# Mutating a nanobody against a CdiI immunity protein

The target is a CdiI immunity protein domain-containing protein from Amycolatopsis.

Target sequence: MTEFERYLRRAAEYHDDHPDQREGQAAFNQLKRERPDLAAEIRGTDLDPFDDSERLPAFLDHLATRMTRTVHLHPGKATA

Starting nanobody sequence: EVQLVESGGGLVQAGGSLRLSCVASGITSNIKYMAWYRQPPGNERDWVATIFGKVPLYADSVKGRFTVSRDNAKNTLYLQMNSLEPEDTATYYCWDIRNQIWGQGTLVTVSS

Predicted complex (target, then binder):
């Protein structure tokens, strides 16, 4: 499992726990919780999906390139 | 106890279309966060598409040809595949992001 795949699971869990938030808002808030360095880089840029969920595809594509490390003891495929 | 069952695979001529289905069942089945992967013969499993809530994402190799969609009433994820090429030949798997569950796969063969 890559860091990005784990992030997606946690973002999905976060959004289920906060159903009043938009998808972009929830995805950004979860990133801020686990990678505040990346959240700070993205905040206020054209990748920031917080107030505009239409940016979510570009945001997630960007995270997929940045969150490539394997995060389990028995990874299937390493990507970093 | 989520289970995913893919269907709709088969043999199709290049340029043709197929629609794959992934039916989710179980107490915690929730298809808001789902993905499609494919494994070409003798190769690694590659990402194809994701639906994250209402937001679809696609690999560059399938953009404009494949469409992911969801029918919540049927608890079913779809992959509409158009303009198929021999390079699309693979076993296609659905993946539940939240529960980390894979389906068993459905084979798609695209002949020239």
């Amino acid at each position: 499992m890559t860091e990005f795949e784990r992030y997606l699971r946690r973002a999905a869990e976060y959004h289920d726990d906060h159903p009043d938030q938009r998808e972009g808002q929830a995805a950004f808030n979860q990133l801020k919780r686990e990678r505040p360095d990346l959240a700070a880089e993205i905040r206020g840029t054209d990748l920031d999906p917080f107030d505009d969920s239409e940016r979510l595809p570009a945001f997630l594509d960007h995270l997929a390139t940045r969150m490539t490390r394997t995060v389990h003891l028995h990874p299937g495929k390493a990507t970093a | 106890e989520v289970q995913l069952v893919e269907s709709g695979g088969g043999l199709v001529q290049a340029g043709g279309s197929l629609r794959l289905s992934c039916v989710a069942s179980g107490i915690t089945s929730n298809i808001k966060y789902m993905a499609w992967y494919r494994q070409p013969p003798g190769n690694e499993r590659d990402w194809v598409a994701t639906i994250f809530g209402k937001v679809p994402l696609y690999a560059d190799s399938v953009k404009g040809r494949f469409t992911v969609s969801r029918d919540n009433a049927k608890n079913t994820l779809y992959l509409q595949m158009n303009s198929l090429e021999p390079e699309d030949t693979a076993t296609y798997y659905c993946w539940d992001i939240r529960n980390q569950i894979w389906g068993q796969g459905t084979l798609v063969t695209v002949s020239s």

All structures and binding outcomes here are computed predictions, and none has been checked by experiment.

## Design 1

Is the interaction with the target likely to be reinforced by the binder mutations F52->V and K54->R?

No, it is likely undermined, so the starting nanobody remains the baseline. In the baseline's CDR2 loop, F52 rests against target L8, A11, A12 and L60, while K54 makes a backbone hydrogen bond to target E23. The variant cannot be placed reliably. Valine may be too small for that hydrophobic patch, but the two mutations' effects cannot be separated.

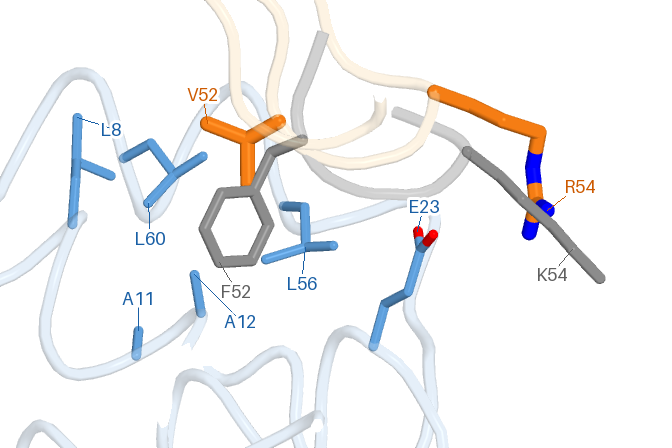
F52->V and K54->R near target L8, A11, A12, E23 and L60, with old side chains gray, new ones orange and target residues blue. In every panel, a dashed line is a polar contact in that particular model; the text follows the consensus of the predictions, so the two can differ.

## Design 2

How does Y33->S rate as a modification to the binder?

Harmful to binding, most likely. Y33, in CDR1, lies against target A12 and H15 and hydrogen bonds to H15, whereas serine only grazes A12. The pose shifts: binder K32 and Y37 gain packing against target D16 and E5, but binder I97 and R98 lose theirs against target L8 and A12. Serine probably lacks the reach to replace the ring.

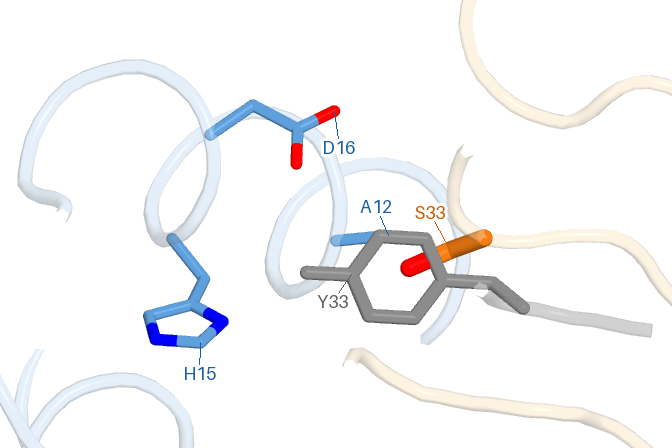
Y33->S beside target A12, H15 and D16.

## Design 3

For the variant with F52->M and K54->N, in which direction, if any, does binding change?

Downward: predicted binding deteriorates. Methionine still meets target A11 and A12 but gives up L8 and L60, while asparagine preserves the backbone hydrogen bond to target E23. Poorer coverage of the leucines by a slim, flexible side chain is a plausible cause, though neither mutation is tested alone.

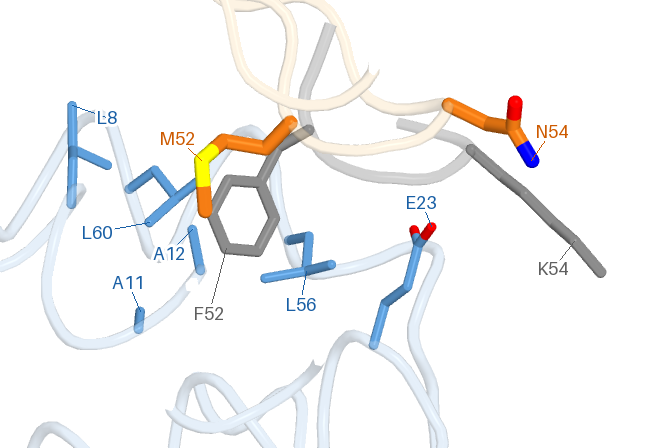
F52->M and K54->N with target L8, A11, A12, E23 and L60.

## Design 4

How would binding to the target shift if the binder took on P56->V and R98->N?

It would likely weaken. P56, in CDR2, only brushes target P57, but R98, in CDR3, stretches along target A12, E13 and D16 and forms a salt bridge with D16. No dependable pose emerges for the variant. Losing a positive charge beside those acidic residues could matter, as could losing proline's restraint on the loop.

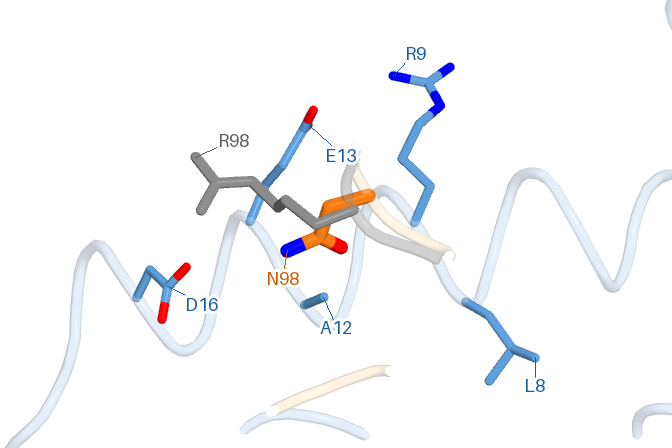
R98->N laid onto the baseline's pose, near target A12, E13 and D16.

## Design 5

Is the interaction likely to be reinforced by G53->P?

No, it is likely undermined. G53, in CDR2, has only a glancing contact with target E23, and proline packs against that residue more fully. The contacts therefore do not explain the decline. Proline may force an awkward backbone shape next to binder F52.

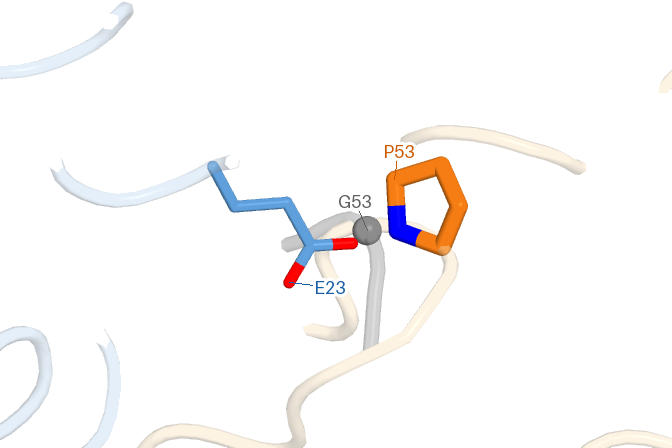
G53->P next to target E23.

## Design 6

How do F52->I and G53->T rate as a joint modification?

Harmful, most likely. The pair replaces the ring that covers target L8, A11, A12 and L60 and the glycine that skims target E23, leaving the binder's placement uncertain. Both new side chains branch close to the backbone and might strain CDR2, but either could be responsible.

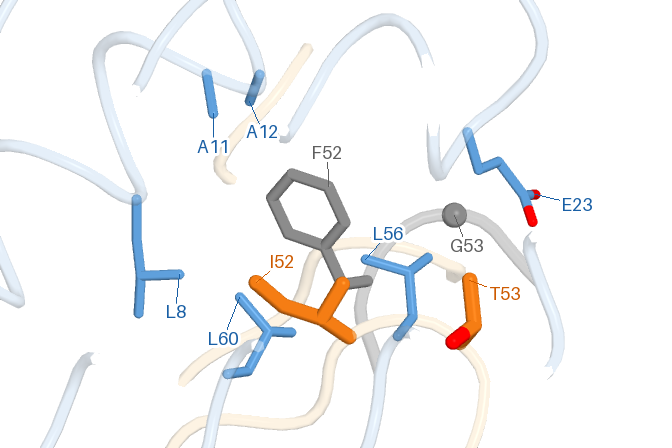
F52->I and G53->T among target L8, A11, A12, E23 and L60.

## Design 7

For the K32->Y variant, what is the direction of any change in binding?

Downward: binding is expected to deteriorate. K32, in CDR1, forms a salt bridge with target D16, and the tyrosine variant has no trustworthy pose. An uncharged ring cannot reproduce that ion pair, which suggests that the positive charge is useful here.

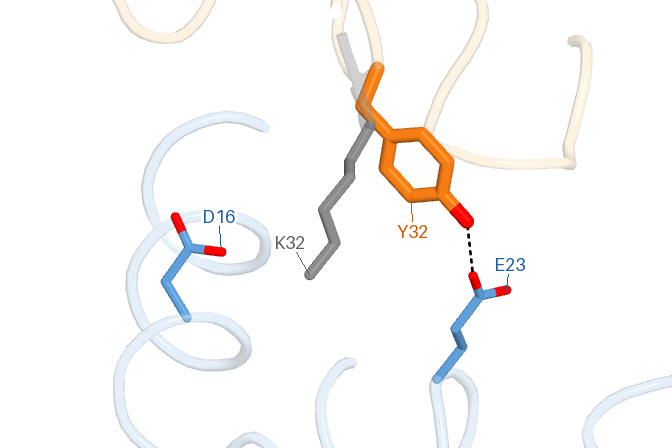
K32->Y with target D16 and E23.

## Design 8

How would binding shift if the binder took on Y33->G?

It would probably weaken. Glycine removes the whole side chain that leans on target A12 and H15 and hydrogen bonds to H15, and the modelled complex becomes uncertain. Together with the serine result, this suggests that the position needs bulk, although glycine may also loosen CDR1.

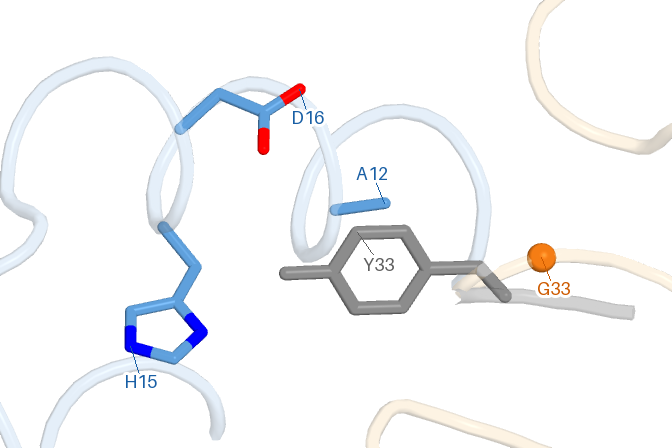
Y33->G near target A12, H15 and D16.

## Design 9

Is P56->G likely to reinforce the interaction?

No, it likely leaves it about as it is, and the mutation is not kept. Binder P56 hardly reaches target P57, and glycine makes no lasting contact at all. There seems to be little interface to lose here, and the loop apparently tolerates the extra freedom.

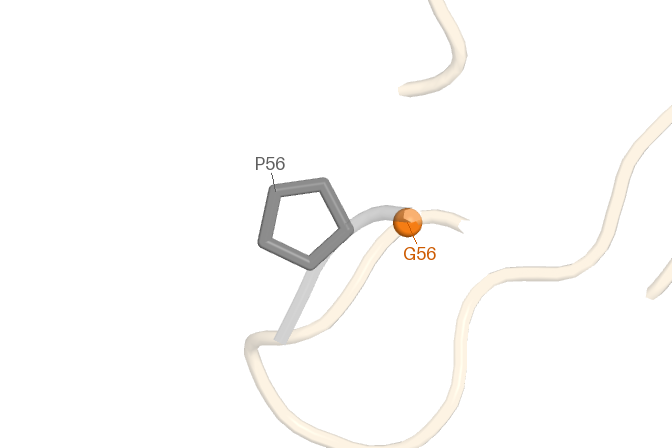
P56->G, with no target residue close enough to be drawn.

## Design 10

How does F52->D rate as a modification to the binder?

Very harmful, most likely. Phenylalanine covers the nonpolar side chains of target L8, A11, A12 and L60, and with aspartate no convincing pose is found. Burying a carboxylate there would strip away its water without supplying a partner for its charge, which probably explains the large drop.

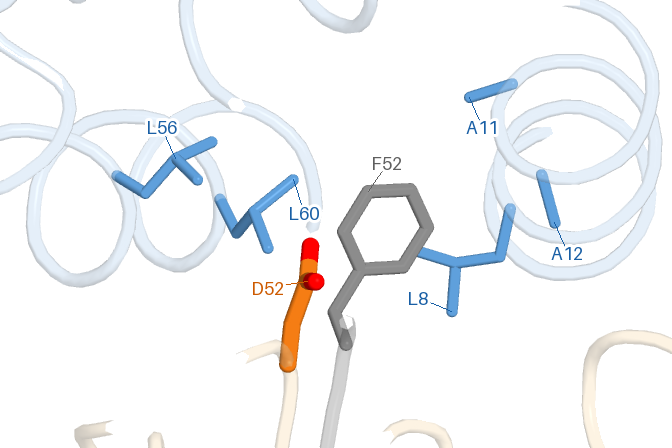
F52->D facing target L8, A11, A12, L56 and L60.

## Design 11

Which way, if either, does binding move with V55->R and I97->Y?

Sharply downward, according to the prediction. V55, in CDR2, sits against target L56 and P57, and I97, in CDR3, against target L8. Both nonpolar contacts receive larger side chains, one of them charged, and the variant cannot be positioned with confidence. Crowding at either site is a reasonable guess.

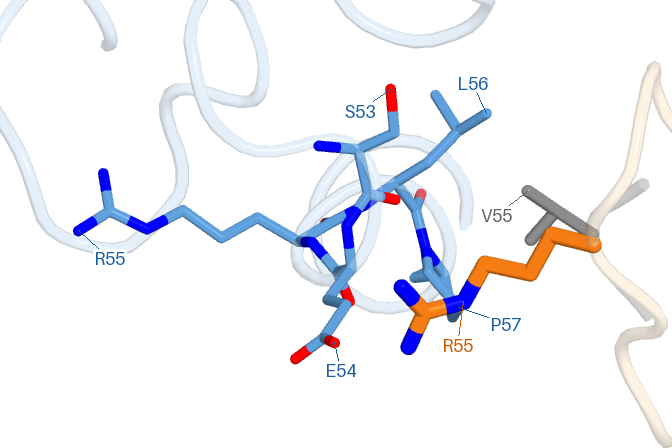
V55->R laid onto the baseline's pose, near target S53, E54, R55, L56 and P57.

## Design 12

How would binding shift if the binder took on G53->F and R98->N?

It would probably stay about the same, so the baseline is unchanged. Where glycine only skimmed target E23, phenylalanine packs against both H15 and E23. Asparagine, however, trades arginine's salt bridge and broad packing for a faint touch on target D16. The pose moves, and binder L57 and I97 lose contact with target P57 and L8, respectively. The gains and losses may roughly cancel.

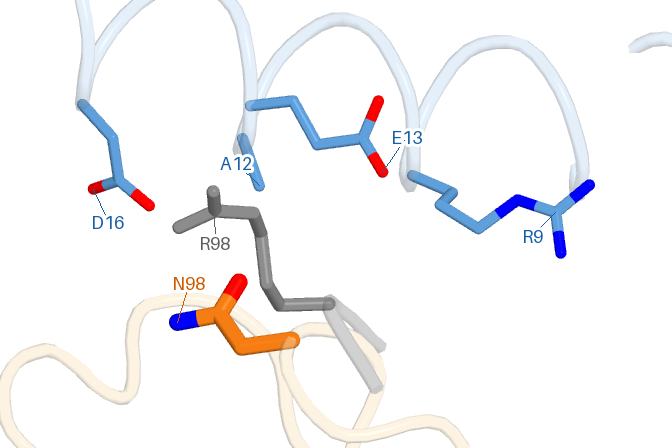
R98->N beside target R9, A12, E13 and D16.

## Design 13

Is the interaction likely to be reinforced by F52->I with W95->D?

No, it is likely undermined severely. The baseline sets F52 on the target's hydrophobic patch and W95, in CDR3, against target E5. The variant lacks both rings and has no reliable pose. Aspartate could repel E5 while isoleucine covers the patch less well, but each mutation's share is unknown.

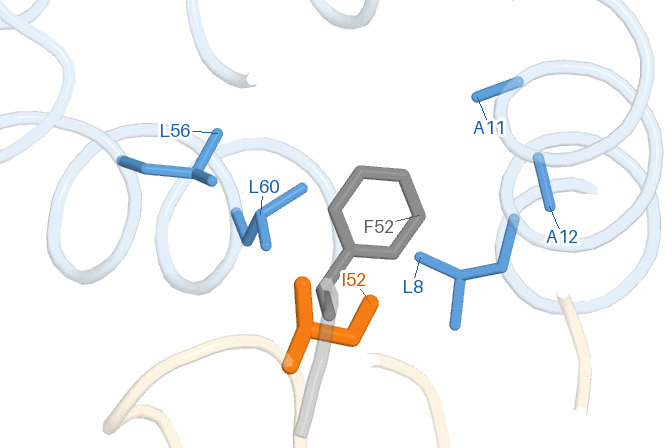
F52->I with target L8, A11, A12, L56 and L60.

## Design 14

How does F52->L rate as a modification?

Harmful, most likely. The pose shifts, and leucine holds on to target L60 while losing the ring's contacts with L8, A11 and A12. Because this mutation comes alone, it suggests that hydrophobicity is not enough: the broad, flat ring seems necessary to span the patch.

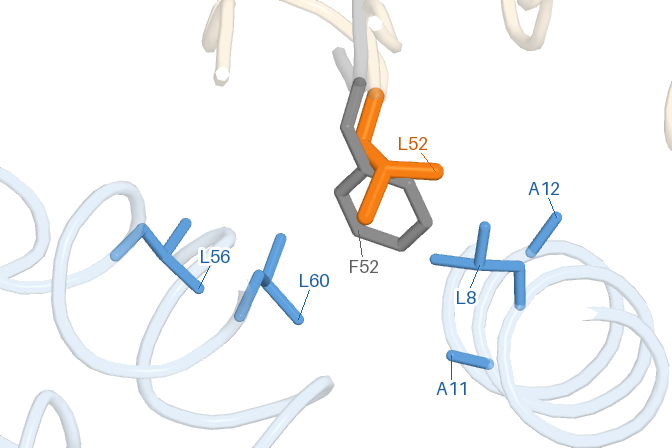
F52->L among target L8, A11, A12, L56 and L60.

## Design 15

For the V55->A variant, in which direction, if any, does binding change?

Sharply upward: predicted binding improves greatly, and this design becomes the baseline. Alanine keeps valine's contacts with target L56 and P57, while nearby binder L57 exchanges its contact with target P57 for one with target F4. The smaller side chain may let CDR2 settle more comfortably against this nonpolar surface, though such a modest rearrangement only partly explains so large a gain.

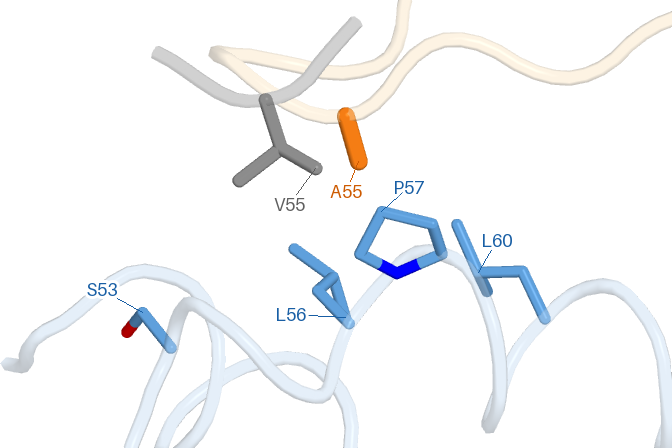
V55->A near target S53, L56, P57 and L60.

## Design 16

How would binding shift if the new baseline took on T28->G and K54->S?

It would probably strengthen, and both mutations join V55->A in the baseline. Position 28, in CDR1, has no stable target contact before or after. At position 54, serine keeps the backbone hydrogen bond to target E23 and replaces lysine's packing against that residue with a further hydrogen bond. A short hydroxyl side chain suits a nearby carboxylate and may explain the gain, but an indirect effect of T28->G cannot be excluded.

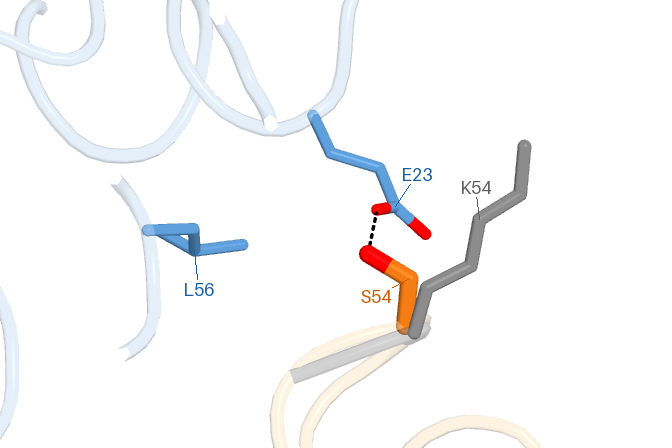
K54->S with target E23 and L56.

## Design 17

Is the interaction likely to be reinforced by Y33->V?

No, it is likely undermined. In the current baseline, Y33 rests on target A12, whereas valine only brushes L8 and A12. Binder R98 and Q100 also lose their packing against target E13 and R9, respectively. The tyrosine may thus help seat CDR3 as well as making its own contact.

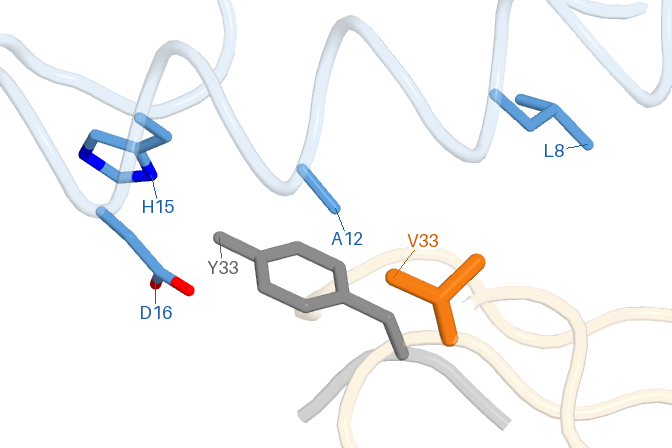
Y33->V beside target L8, A12, H15 and D16.

## Design 18

How does L57->E rate as a modification to the binder?

Very harmful, most likely. This CDR2 leucine nestles against target F4 and L60, and the glutamate variant yields no credible pose. A charged group is probably a poor match for those hydrophobic partners, and nearby target D61 might add repulsion.

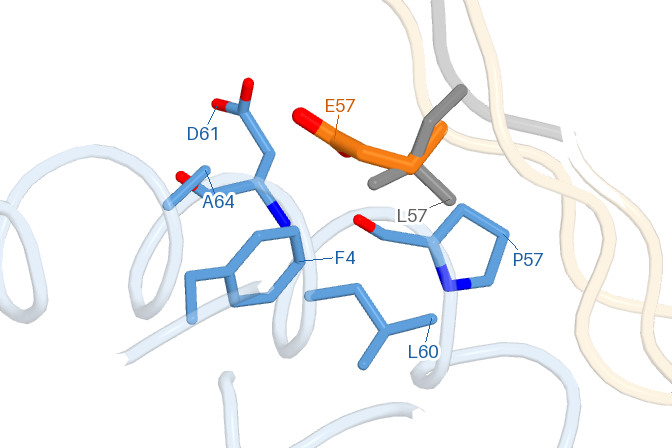
L57->E near target F4, P57, L60, D61 and A64.

## Design 19

For the variant with Y33->E and F52->N, what is the direction of any change in binding?

Steeply downward: binding is predicted to be far weaker. The baseline's rings meet target A12, with F52 also covering target L8, A11 and L60. With polar side chains at both positions, the binder's placement is unresolved. The result fits the earlier losses at each position, without showing which mutation costs more.

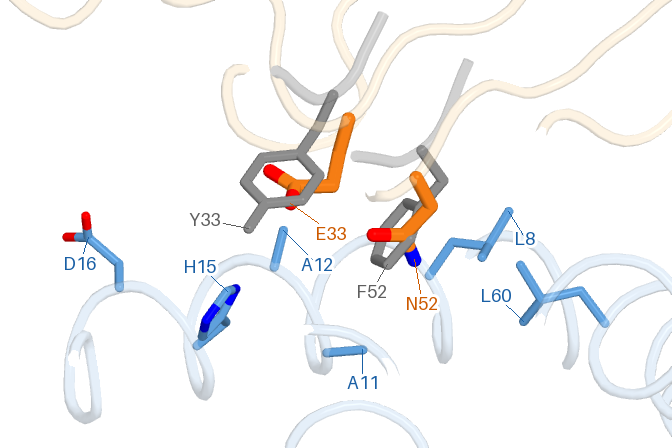
F52->N and Y33->E with target L8, A11, A12, H15, D16 and L60.

## What the target wants from a binder

The best design overall is design 16, which carries T28->G, K54->S and V55->A. Its modelled interface is confident, and it is predicted to bind far better than the starting nanobody.

Final sequence: EVQLVESGGGLVQAGGSLRLSCVASGIGSNIKYMAWYRQPPGNERDWVATIFGSAPLYADSVKGRFTVSRDNAKNTLYLQMNSLEPEDTATYYCWDIRNQIWGQGTLVTVSS

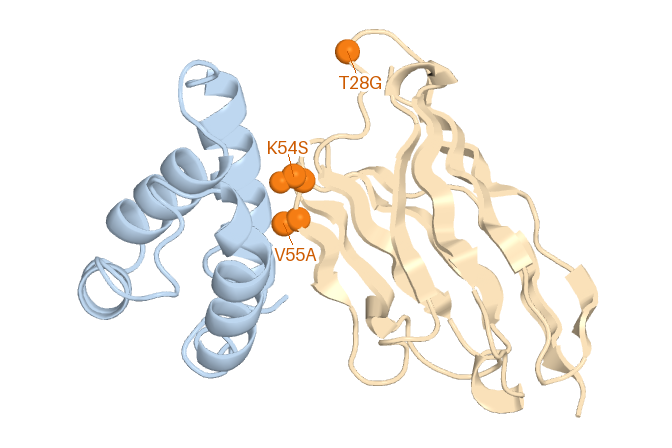
The whole final complex, with the target pale blue, the binder pale orange and the side chains that differ from the start as orange spheres.

The predictions favor a closely fitted hydrophobic center against the target's helices. Binder position 52 does best with phenylalanine spanning target L8, A11, A12 and L60, and position 33 with tyrosine on target A12. Leucine at binder position 57 suits target F4 and L60, while position 55 prefers a small alanine to valine against target L56 and P57.

Around this center, the favored design pairs binder K32 and R98 with target D16 through salt bridges, although R98 can be lost at little net cost when G53->F accompanies the change. Binder S54 hydrogen bonds to target E23, with its benefit seen only alongside T28->G. Binder framework residue Y37 hydrogen bonds to target E5, binder I97 meets target L8 and R9, and binder Q100 also meets R9, but none of these is tested alone.

The predictions argue against replacing the rings at binder positions 33 and 52 with smaller or nonaromatic side chains, exchanging the lysine at 32 for tyrosine, or placing proline at 53. Above all, they favor keeping negative charge out of positions 52 and 57, where the target offers a hydrophobic surface.